# Antibody mutations at a helical site on a DUF3791 domain-containing protein

The site on this bacterial DUF3791 domain-containing protein posed a mixed chemical problem. Its helices and adjoining loops placed tyrosines and aliphatic side chains among acidic and other polar groups, so the binder, an antibody Fv, had to cover nonpolar surface without leaving buried polar atoms unpaired. All structures and outcomes described here were computed, and every statement about binding rests on a prediction of the interface, with no measurement behind it.

Target sequence: MSKEGNFLVYCIEKYKSAKHLTGKQVSELFSQYNVWDYIYSCFEALHTTGDNYIVEDIDLYIEARQQQTIA

Starting design: VH: QVQLQESGPGLVKPSETLSLTCTVSGGSISSSGYIWTWIRQSPGKGLEWIGHIIPGLPTIYNPSLKSRLTISIDTSKTQFSLKLSSVTAADTAIYYCVRDLGSRGFDIWGQGTMVTVSS VL: DIQMTQSPSSLSASVGDRVTITCQASQDIYKVLNWYQQKPGKAPKLLIYDASSLQTGVPSRFSGSGSGTDFTFTISSLQPEDIATYFCQHGLILRVAFGGGTKVEIK

A model of the two together, with the target as the first chain:
């Protein structure tokens, strides 16, 4: 598995733990809001940070996508 | 070799739409790893991030501006653009287009263009 | 939102002096902190990225250090051409914040 793939798995687990969600719930949420592509494209920037920063960044991205009916 | 240049009207009337274009020369705008960004600078607020476009992903805007803001990209013309509607005097600033490398910072800036909102 | 608090807002120093500027982030930003120089009438120019990495072509008298929330920018021996405003900036994709700037002048 690639570094990017390993990081995606890491992000799922941290987000799952932080939000008290199941892996299925996280997978569905990430698919709904294109979070997989976001994390993959932004691997170089995000993987140098820590758990809390990553979880907050994913939250901000999902929030932006939920509100982006105007963009 | 890559250069960015802002263009557009320097004077905009209140309530109208500010429209700027950034032309990218000496390179491709569609290459992965680059983020194309608008930043403005005013005496009252200093440097302020407006928003950016990552090719292949939805556009992301500064929350304080998002209701009035559109950023778009035209890869065939190697340009990206900014439209800010319903402008007021608070939108008077120097507007920069920049190339963003993420953790490596904003490495290429346009010269900046002054936009004045006045009757 | 992440806030960057930069100090001092201005300073005057003599040629050859060591100049130190600081930035504080409102939360842990690891080493994701950049420093820019802006000369009057010009766009900002990137000097230092990732807290301490010197951008290509930047003189070695410029340096940066820090991690977490506290960051320092240093000019080891101030030169006349270093008259400018200096900015710190945190920026990962969705969270971009600039410090208020430090104007550096020669006495």
């Amino acid at each position: 598995m690639s570094k990017e793939g390993n990081f995606l798995v890491y992000c799922i687990e941290k987000y799952k733990s932080a939000k008290h969600l199941t892996g299925k719930q996280v997978s569905e949420l990430f698919s709904q809001y294109n979070v997989w592509d976001y994390i993959y494209s932004c691997f170089e920037a995000l993987h140098t940070t820590g758990d809390n920063y990553i979880v907050e960044d994913i939250d901000l991205y999902i929030e932006a996508r939920q509100q982006q009916t105007i963009a | 070799q890559v250069q960015l240049q802002e263009s557009g009207p320097g004077l905009v009337k209140p309530s109208e739409t500010l429209s700027l274009t950034c032309t990218v020369s000496g390179g491709s705008i569609s290459s992965s790893g680059y983020i194309w960004t608008w930043i403005r600078q005013s005496p009252g607020k200093g440097l302020e991030w407006i928003g950016h476009i990552i090719p292949g992903l939805p556009t992301i805007y500064n929350p304080s501006l998002k209701s009035r803001l559109t950023i778009s990209i035209d890869t065939s013309k190697t340009q990206f653009s900014l439209k800010l509607s319903s402008v007021t005097a608070a939108d008077t600033a120097i507007y920069y287009c920049v190339r963003d490398l993420g953790s490596r910072g904003f490495d290429i800036w346009g010269q900046g263009t002054m936009v004045t909102v006045s009757s | 939102d992440i806030q960057m608090t930069q100090s001092p807002s201005s300073l005057s120093a003599s040629v050859g002096d060591r100049v130190t500027i600081t930035c504080q982030a409102s939360q842990d930003i690891y080493k994701v902190l950049n420093w820019y120089q802006q000369k009057p009438g010009k766009a900002p120019k990137l000097l230092i990225y990732d807290a301490s990495s010197l951008q290509t072509g930047v003189p070695s008298r410029f340096s940066g250090s820090g991690s977490g929330t506290d960051f320092t920018f240093t000019i080891s021996s101030l030169q006349p051409e270093d008259i400018a405003t200096y900015f710190c900036q945190h920026g990962l994709i969705l969270r971009v914040a600039f410090g208020g700037g430090t104007k550096v002048e020669i006495k």

Residues are numbered sequentially along each chain. Antibody residues carry the prefix VH or VL, and unprefixed residues belong to the target.

In the starting model, CDR-L3 lay across Y38, C42, A45, Y53, L60 and Y61, with VL R95 forming salt bridges to E56 and D57. CDR-L1 met the loop at T49 and G50, while CDR-H2 reached D37, Y38, Y61, R65 and Q68. A script chose the mutations, and each mutant was compared with the baseline, the best design up to that point.

## 1. VH P58A and VL L92N

The mutant combining VH P58A with VL L92N came out behind in the prediction. In the baseline, VH P58 in CDR-H2 packed against R65, and VL L92 in CDR-L3 against A45 and Y53. The mutant could not be placed reliably on the target. A polar amide may have suited the nonpolar A45/Y53 patch poorly, but the two effects were not separated.

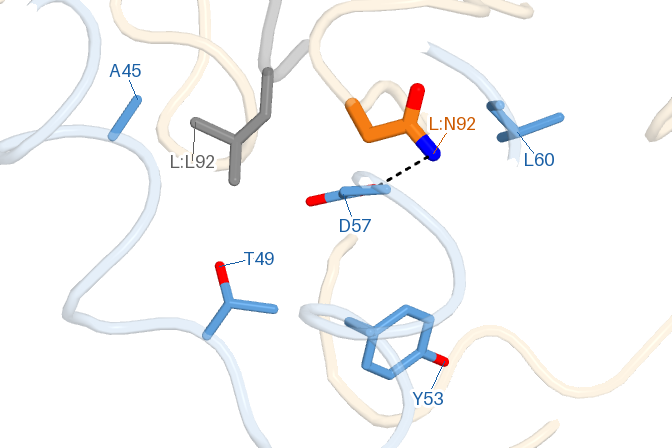
VL L92N near target A45 and Y53, with the old side chain in gray, the new one in orange and target residues in blue. In every panel, a dashed line is a polar contact in that particular model; the description keeps to bonds found in a majority of the models.

## 2. VL V32E and VL L92V

With VL V32E and VL L92V, the modelled interface deteriorated. VL V32 in CDR-L1 had only grazed T48 and T49, and no dependable binding geometry emerged for the mutant. Glutamate brought negative charge to an already acidic site, while valine had less reach than leucine toward A45 and Y53. Either could have contributed.

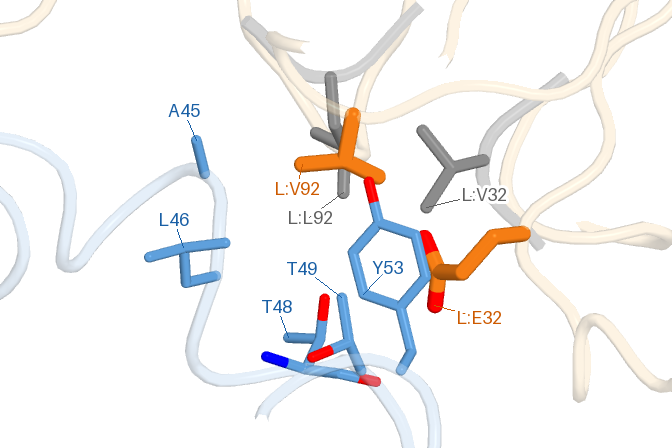
VL L92V and VL V32E with target A45, T48, T49 and Y53.

## 3. VL L94T

VL L94T left the prediction essentially unchanged. Threonine kept the packing that this CDR-L3 leucine had made against L60 and Y61 and added a hydrogen bond to D57. Elsewhere, framework residue VH K66 gained packing against Q67. The new hydrogen bond may have only offset the smaller nonpolar surface, and the mutation was not retained.

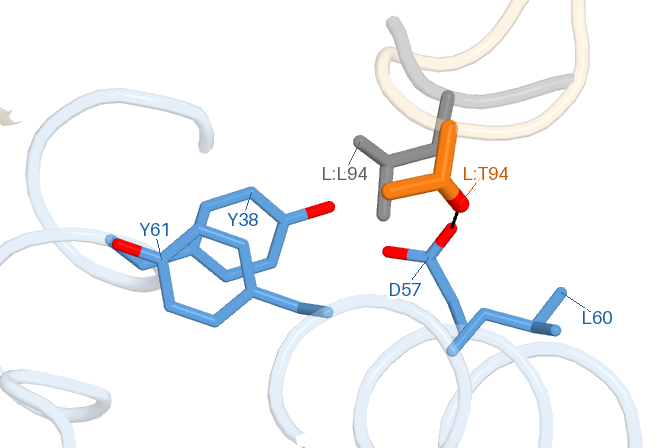
VL L94T beside target D57, L60 and Y61.

## 4. VL L92F and VL I93N

The CDR-L3 pair VL L92F and VL I93N was predicted to bind more weakly. VL I93 had covered Y38, C42 and A45, and the mutant's position on the target was uncertain. Placing an amide on that largely nonpolar surface was a plausible cost, although the phenylalanine could not be excluded as a cause.

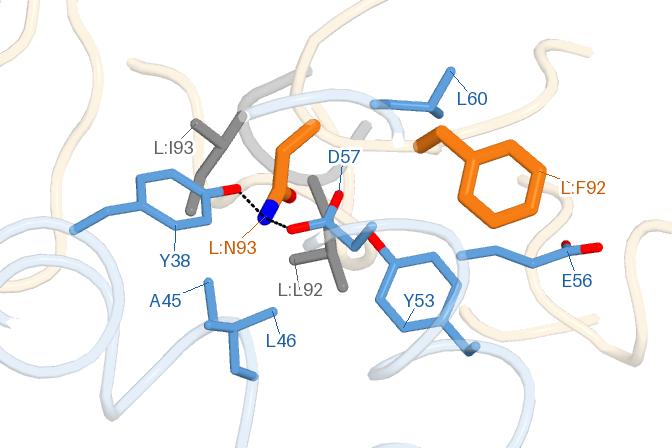
VL I93N and VL L92F with target Y38, A45 and Y53.

## 5. VH G102I and VL V32K

When VH G102I and VL V32K were introduced together, the modelled interface improved. In CDR-H3, the glycine had made no consistent contact, whereas isoleucine packed against A45. VL K32 replaced valine's marginal contact with a hydrogen bond to T48 and packing against T49. Lysine's long chain and terminal amine appeared well suited to threonines, which offer both methyl and hydroxyl groups. Neither mutation could be credited alone, and both entered the new baseline.

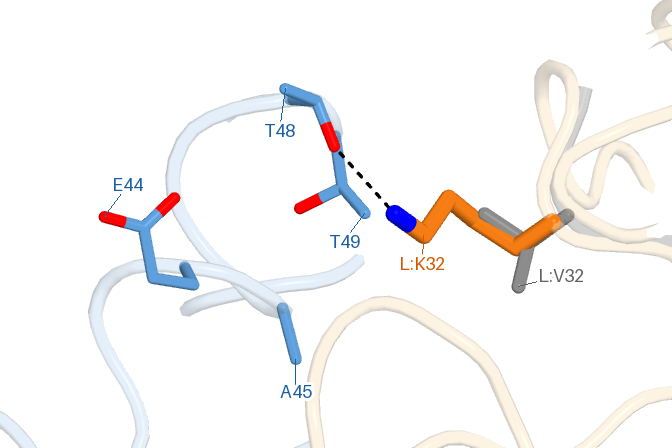
VL V32K beside target T48 and T49.

## 6. VL K32F

On its own, VL K32F came out far behind in the prediction. Phenylalanine could not reproduce the lysine's hydrogen bond to T48, and the model no longer settled on a clear arrangement. Because valine had been tolerated without that bond, the ring's rigid bulk probably mattered as well. The baseline kept lysine.

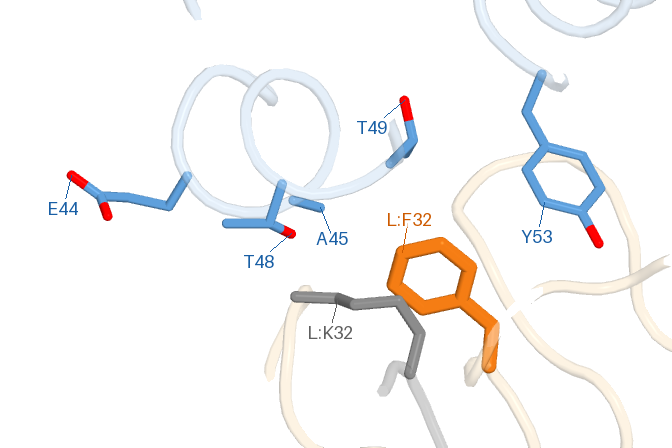
VL K32F near target A45, T48 and T49.

## 7. VL L92W and VL L94I

VL L92W with VL L94I finished about level with the baseline in the prediction. Tryptophan kept A45 and Y53 and extended to C42 and L46. VL L94 had touched Y38, D57, L60 and Y61 in this baseline, but isoleucine retained only the last two.

VH I60 gained packing against R65, and VL K32 against A45 and T48. However, the backbone hydrogen bond from VH T59 to Q68 disappeared, as did the contact between VH I102 and A45. Gains and losses seemed to cancel, and neither mutation was kept.

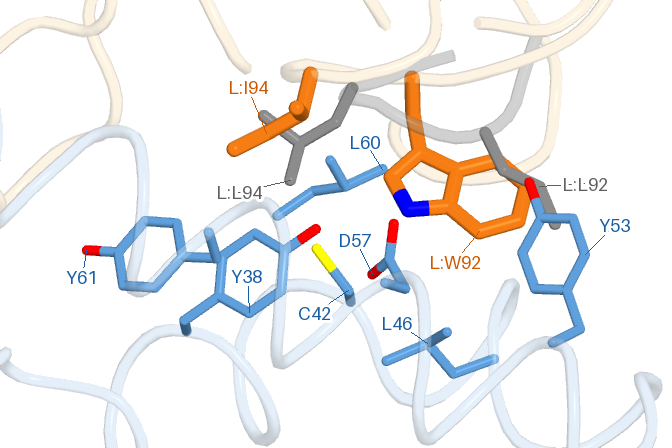
VL L92W and VL L94I with target C42, L46, Y53, L60 and Y61.

## 8. VH I60V and VL K32F

Much weaker binding was predicted for VH I60V combined with VL K32F. VH I60 in CDR-H2 had packed against Y61, but the mutant gave no trustworthy contacts for comparison. VL K32F had already caused a large decline alone, so this result said little about shortening the isoleucine.

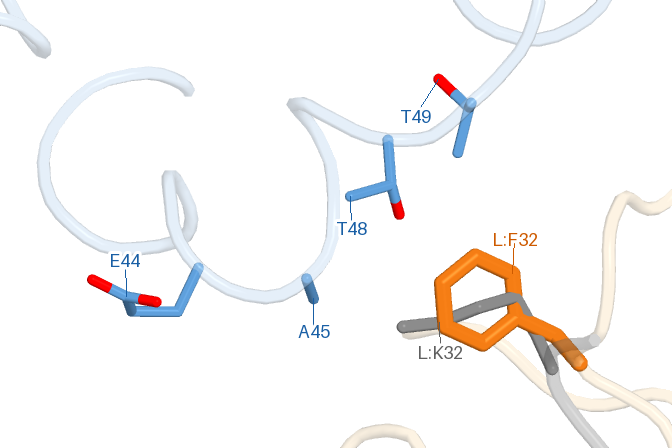
VL K32F with target E44, A45, T48 and T49.

## 9. VH L57S and VL H90L

The mutations VH L57S and VL H90L made the modelled interface deteriorate sharply. VH L57 in CDR-H2 had packed against D37 and Y38, while VL H90 in CDR-L3 had both packed against Y53 and hydrogen-bonded to it. No convincing complex was obtained. Serine offered little surface for packing and leucine had no side-chain hydrogen-bonding group, so either loss might have been responsible.

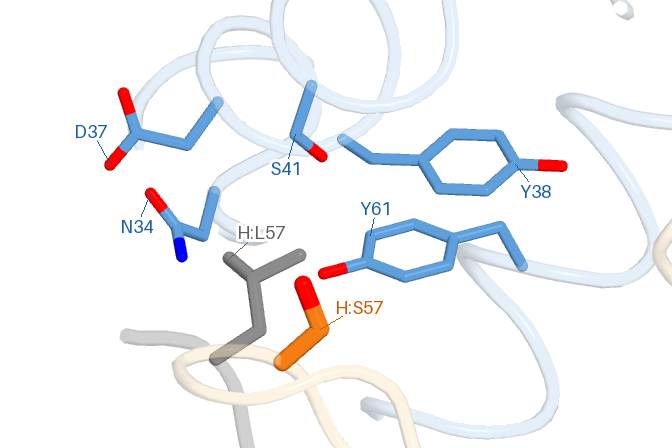
VH L57S near target D37 and Y38.

## 10. VL D28Q

VL D28Q made no appreciable difference to the prediction. Both aspartate and glutamine at this CDR-L1 position only brushed Y53. The charge there appeared to matter little, and the baseline stood.

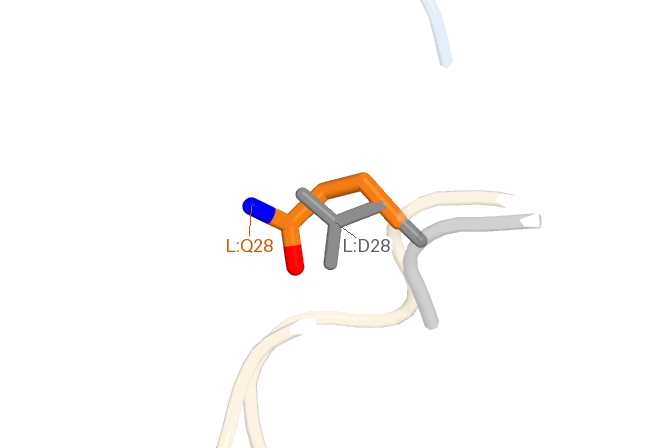
VL D28Q, with no target residue close enough to be drawn.

## 11. VH I60N and VL L92Y

The mutant carrying VH I60N and VL L92Y fell far behind in the prediction. VH N60 formed a hydrogen bond to R65 but gave up isoleucine's packing against Y61. VL Y92 still touched A45 but lost Y53. One new polar contact apparently did not compensate for reduced packing on both target tyrosines, though each mutation's share was unknown.

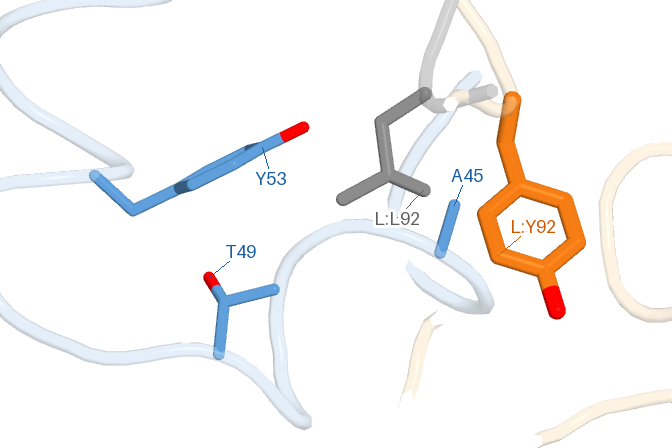
VL L92Y with target A45, T49 and Y53.

## 12. VL K32T and VL R95N

VL K32T together with VL R95N was predicted to bind far more weakly. Besides its salt bridges to E56 and D57, VL R95 had packed against Y53 and L60 and hydrogen-bonded to the Y53 backbone. The mutant's docking was unresolved. Both replacements were shorter and neutral, so they probably sacrificed reach toward T48 and charge pairing with the acidic residues, respectively.

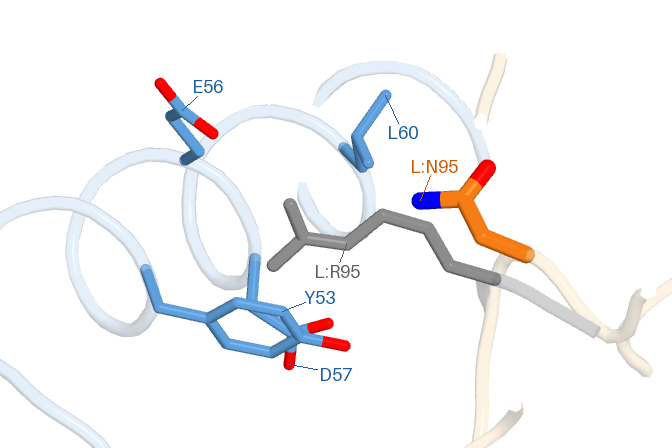
VL R95N, with the mutant overlaid on the baseline pose, near target Y53, E56, D57 and L60.

## 13. VH P58A

As a single mutation, VH P58A came out ahead in the prediction. Alanine packed against Y61, whereas proline had rested on R65. The neighbouring VH L57 gained a backbone hydrogen bond to R65, and VL K32 gained one to the backbone of A45, although VH I102 lost its packing there.

Removing the proline ring may have let CDR-H2 settle more favorably. The result also pointed to VL L92N as the likelier liability in mutant 1, although the baselines differed. VH A58 was carried forward.

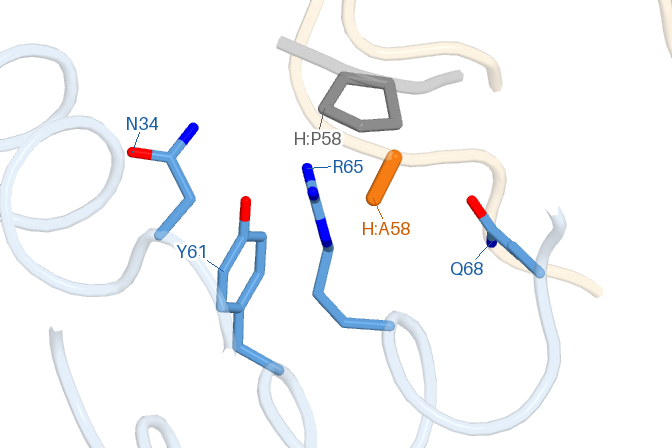
VH P58A with target Y61, R65 and Q68.

## 14. VH L57V and VL R95H

After VH L57V and VL R95H, the modelled interface deteriorated markedly. VH L57 had packed against D37 and Y38, with backbone hydrogen bonds to Y61 and R65, and the mutant yielded no credible placement. Valine's branching near the backbone could have disturbed that arrangement. Histidine, shorter than arginine and mostly neutral, was also unlikely to sustain the salt bridges to E56 and D57.

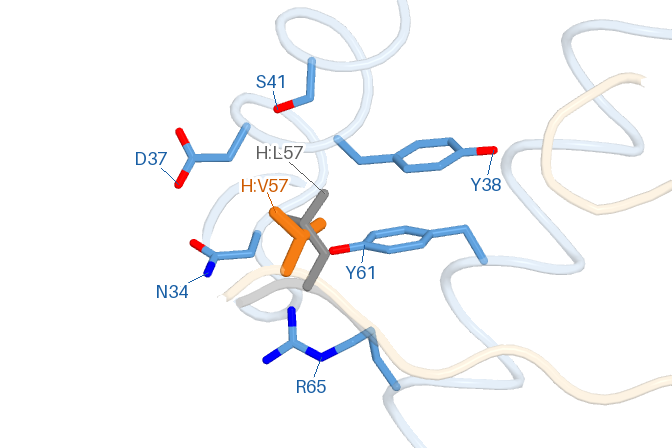
VH L57V near target D37, Y38, Y61 and R65.

## 15. VH Y61F and VL L94T

The combination of VH Y61F and VL L94T was predicted to bind more tightly. VL T94 hydrogen-bonded to D57 and kept leucine's packing against D57, L60 and Y61, but not Y38. VH K66 lost its hydrogen bond to Q67. In CDR-H2, neither VH Y61 nor VH F61 made a consistent target contact.

VL L94T alone had been neutral on the starting design, so the gain could have reflected the changed baseline, an indirect effect of VH F61, or both. The contacts did not settle this. Both mutations were retained.

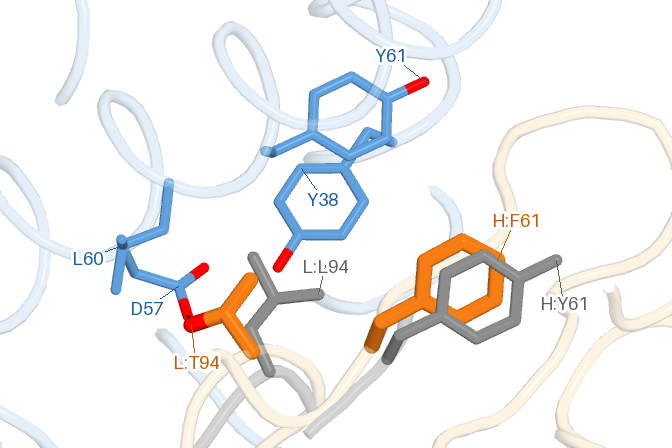
VL L94T and VH Y61F with target D57, L60 and Y61.

## The best design

Mutant 15 was the best overall, carrying VH P58A, VH Y61F, VH G102I, VL V32K and VL L94T. It came out far ahead of the starting design in the prediction, with moderate confidence in the modelled interface.

Final design: VH: QVQLQESGPGLVKPSETLSLTCTVSGGSISSSGYIWTWIRQSPGKGLEWIGHIIPGLATIFNPSLKSRLTISIDTSKTQFSLKLSSVTAADTAIYYCVRDLISRGFDIWGQGTMVTVSS VL: DIQMTQSPSSLSASVGDRVTITCQASQDIYKKLNWYQQKPGKAPKLLIYDASSLQTGVPSRFSGSGSGTDFTFTISSLQPEDIATYFCQHGLITRVAFGGGTKVEIK

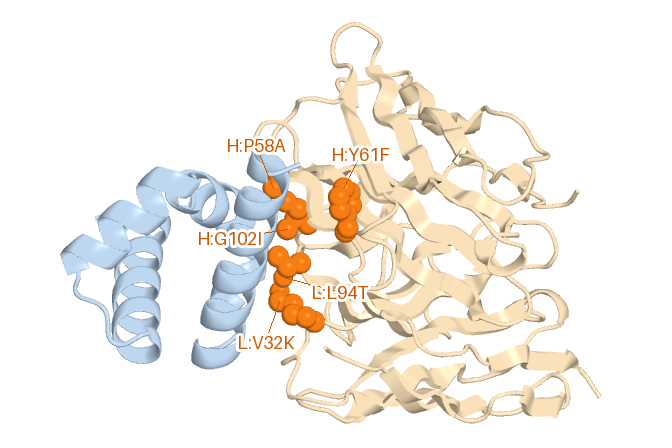
The final complex, with the target in pale blue, the binder in pale orange and side chains that differ from the start as orange spheres.

## What the predictions favored at this site

CDR-L3 carried much of the interface. The predictions favored nonpolar side chains at VL L92 and VL I93 over Y38, C42, A45 and Y53, a hydrogen-bonding ring at VL H90 against Y53, and a long cation at VL R95 for E56 and D57. These preferences were inferred from contacts and paired mutations. VL position 94 accepted leucine, isoleucine or threonine against L60 and Y61, with threonine also hydrogen-bonding to D57.

In CDR-L1, VL Y30 covered T49, G50 and Y53, and lysine was strongly preferred to phenylalanine at VL position 32 beside T48. In CDR-H2, the models favored alanine over proline at VH position 58, alongside VH L57 and backbone hydrogen bonds to R65 and Q68.

The clearest substitution to avoid was phenylalanine at VL position 32. More tentatively, the predictions disfavored shortening VH L57, removing the charge of VL R95, and placing asparagine at VL positions 92 or 93 or at VH position 60.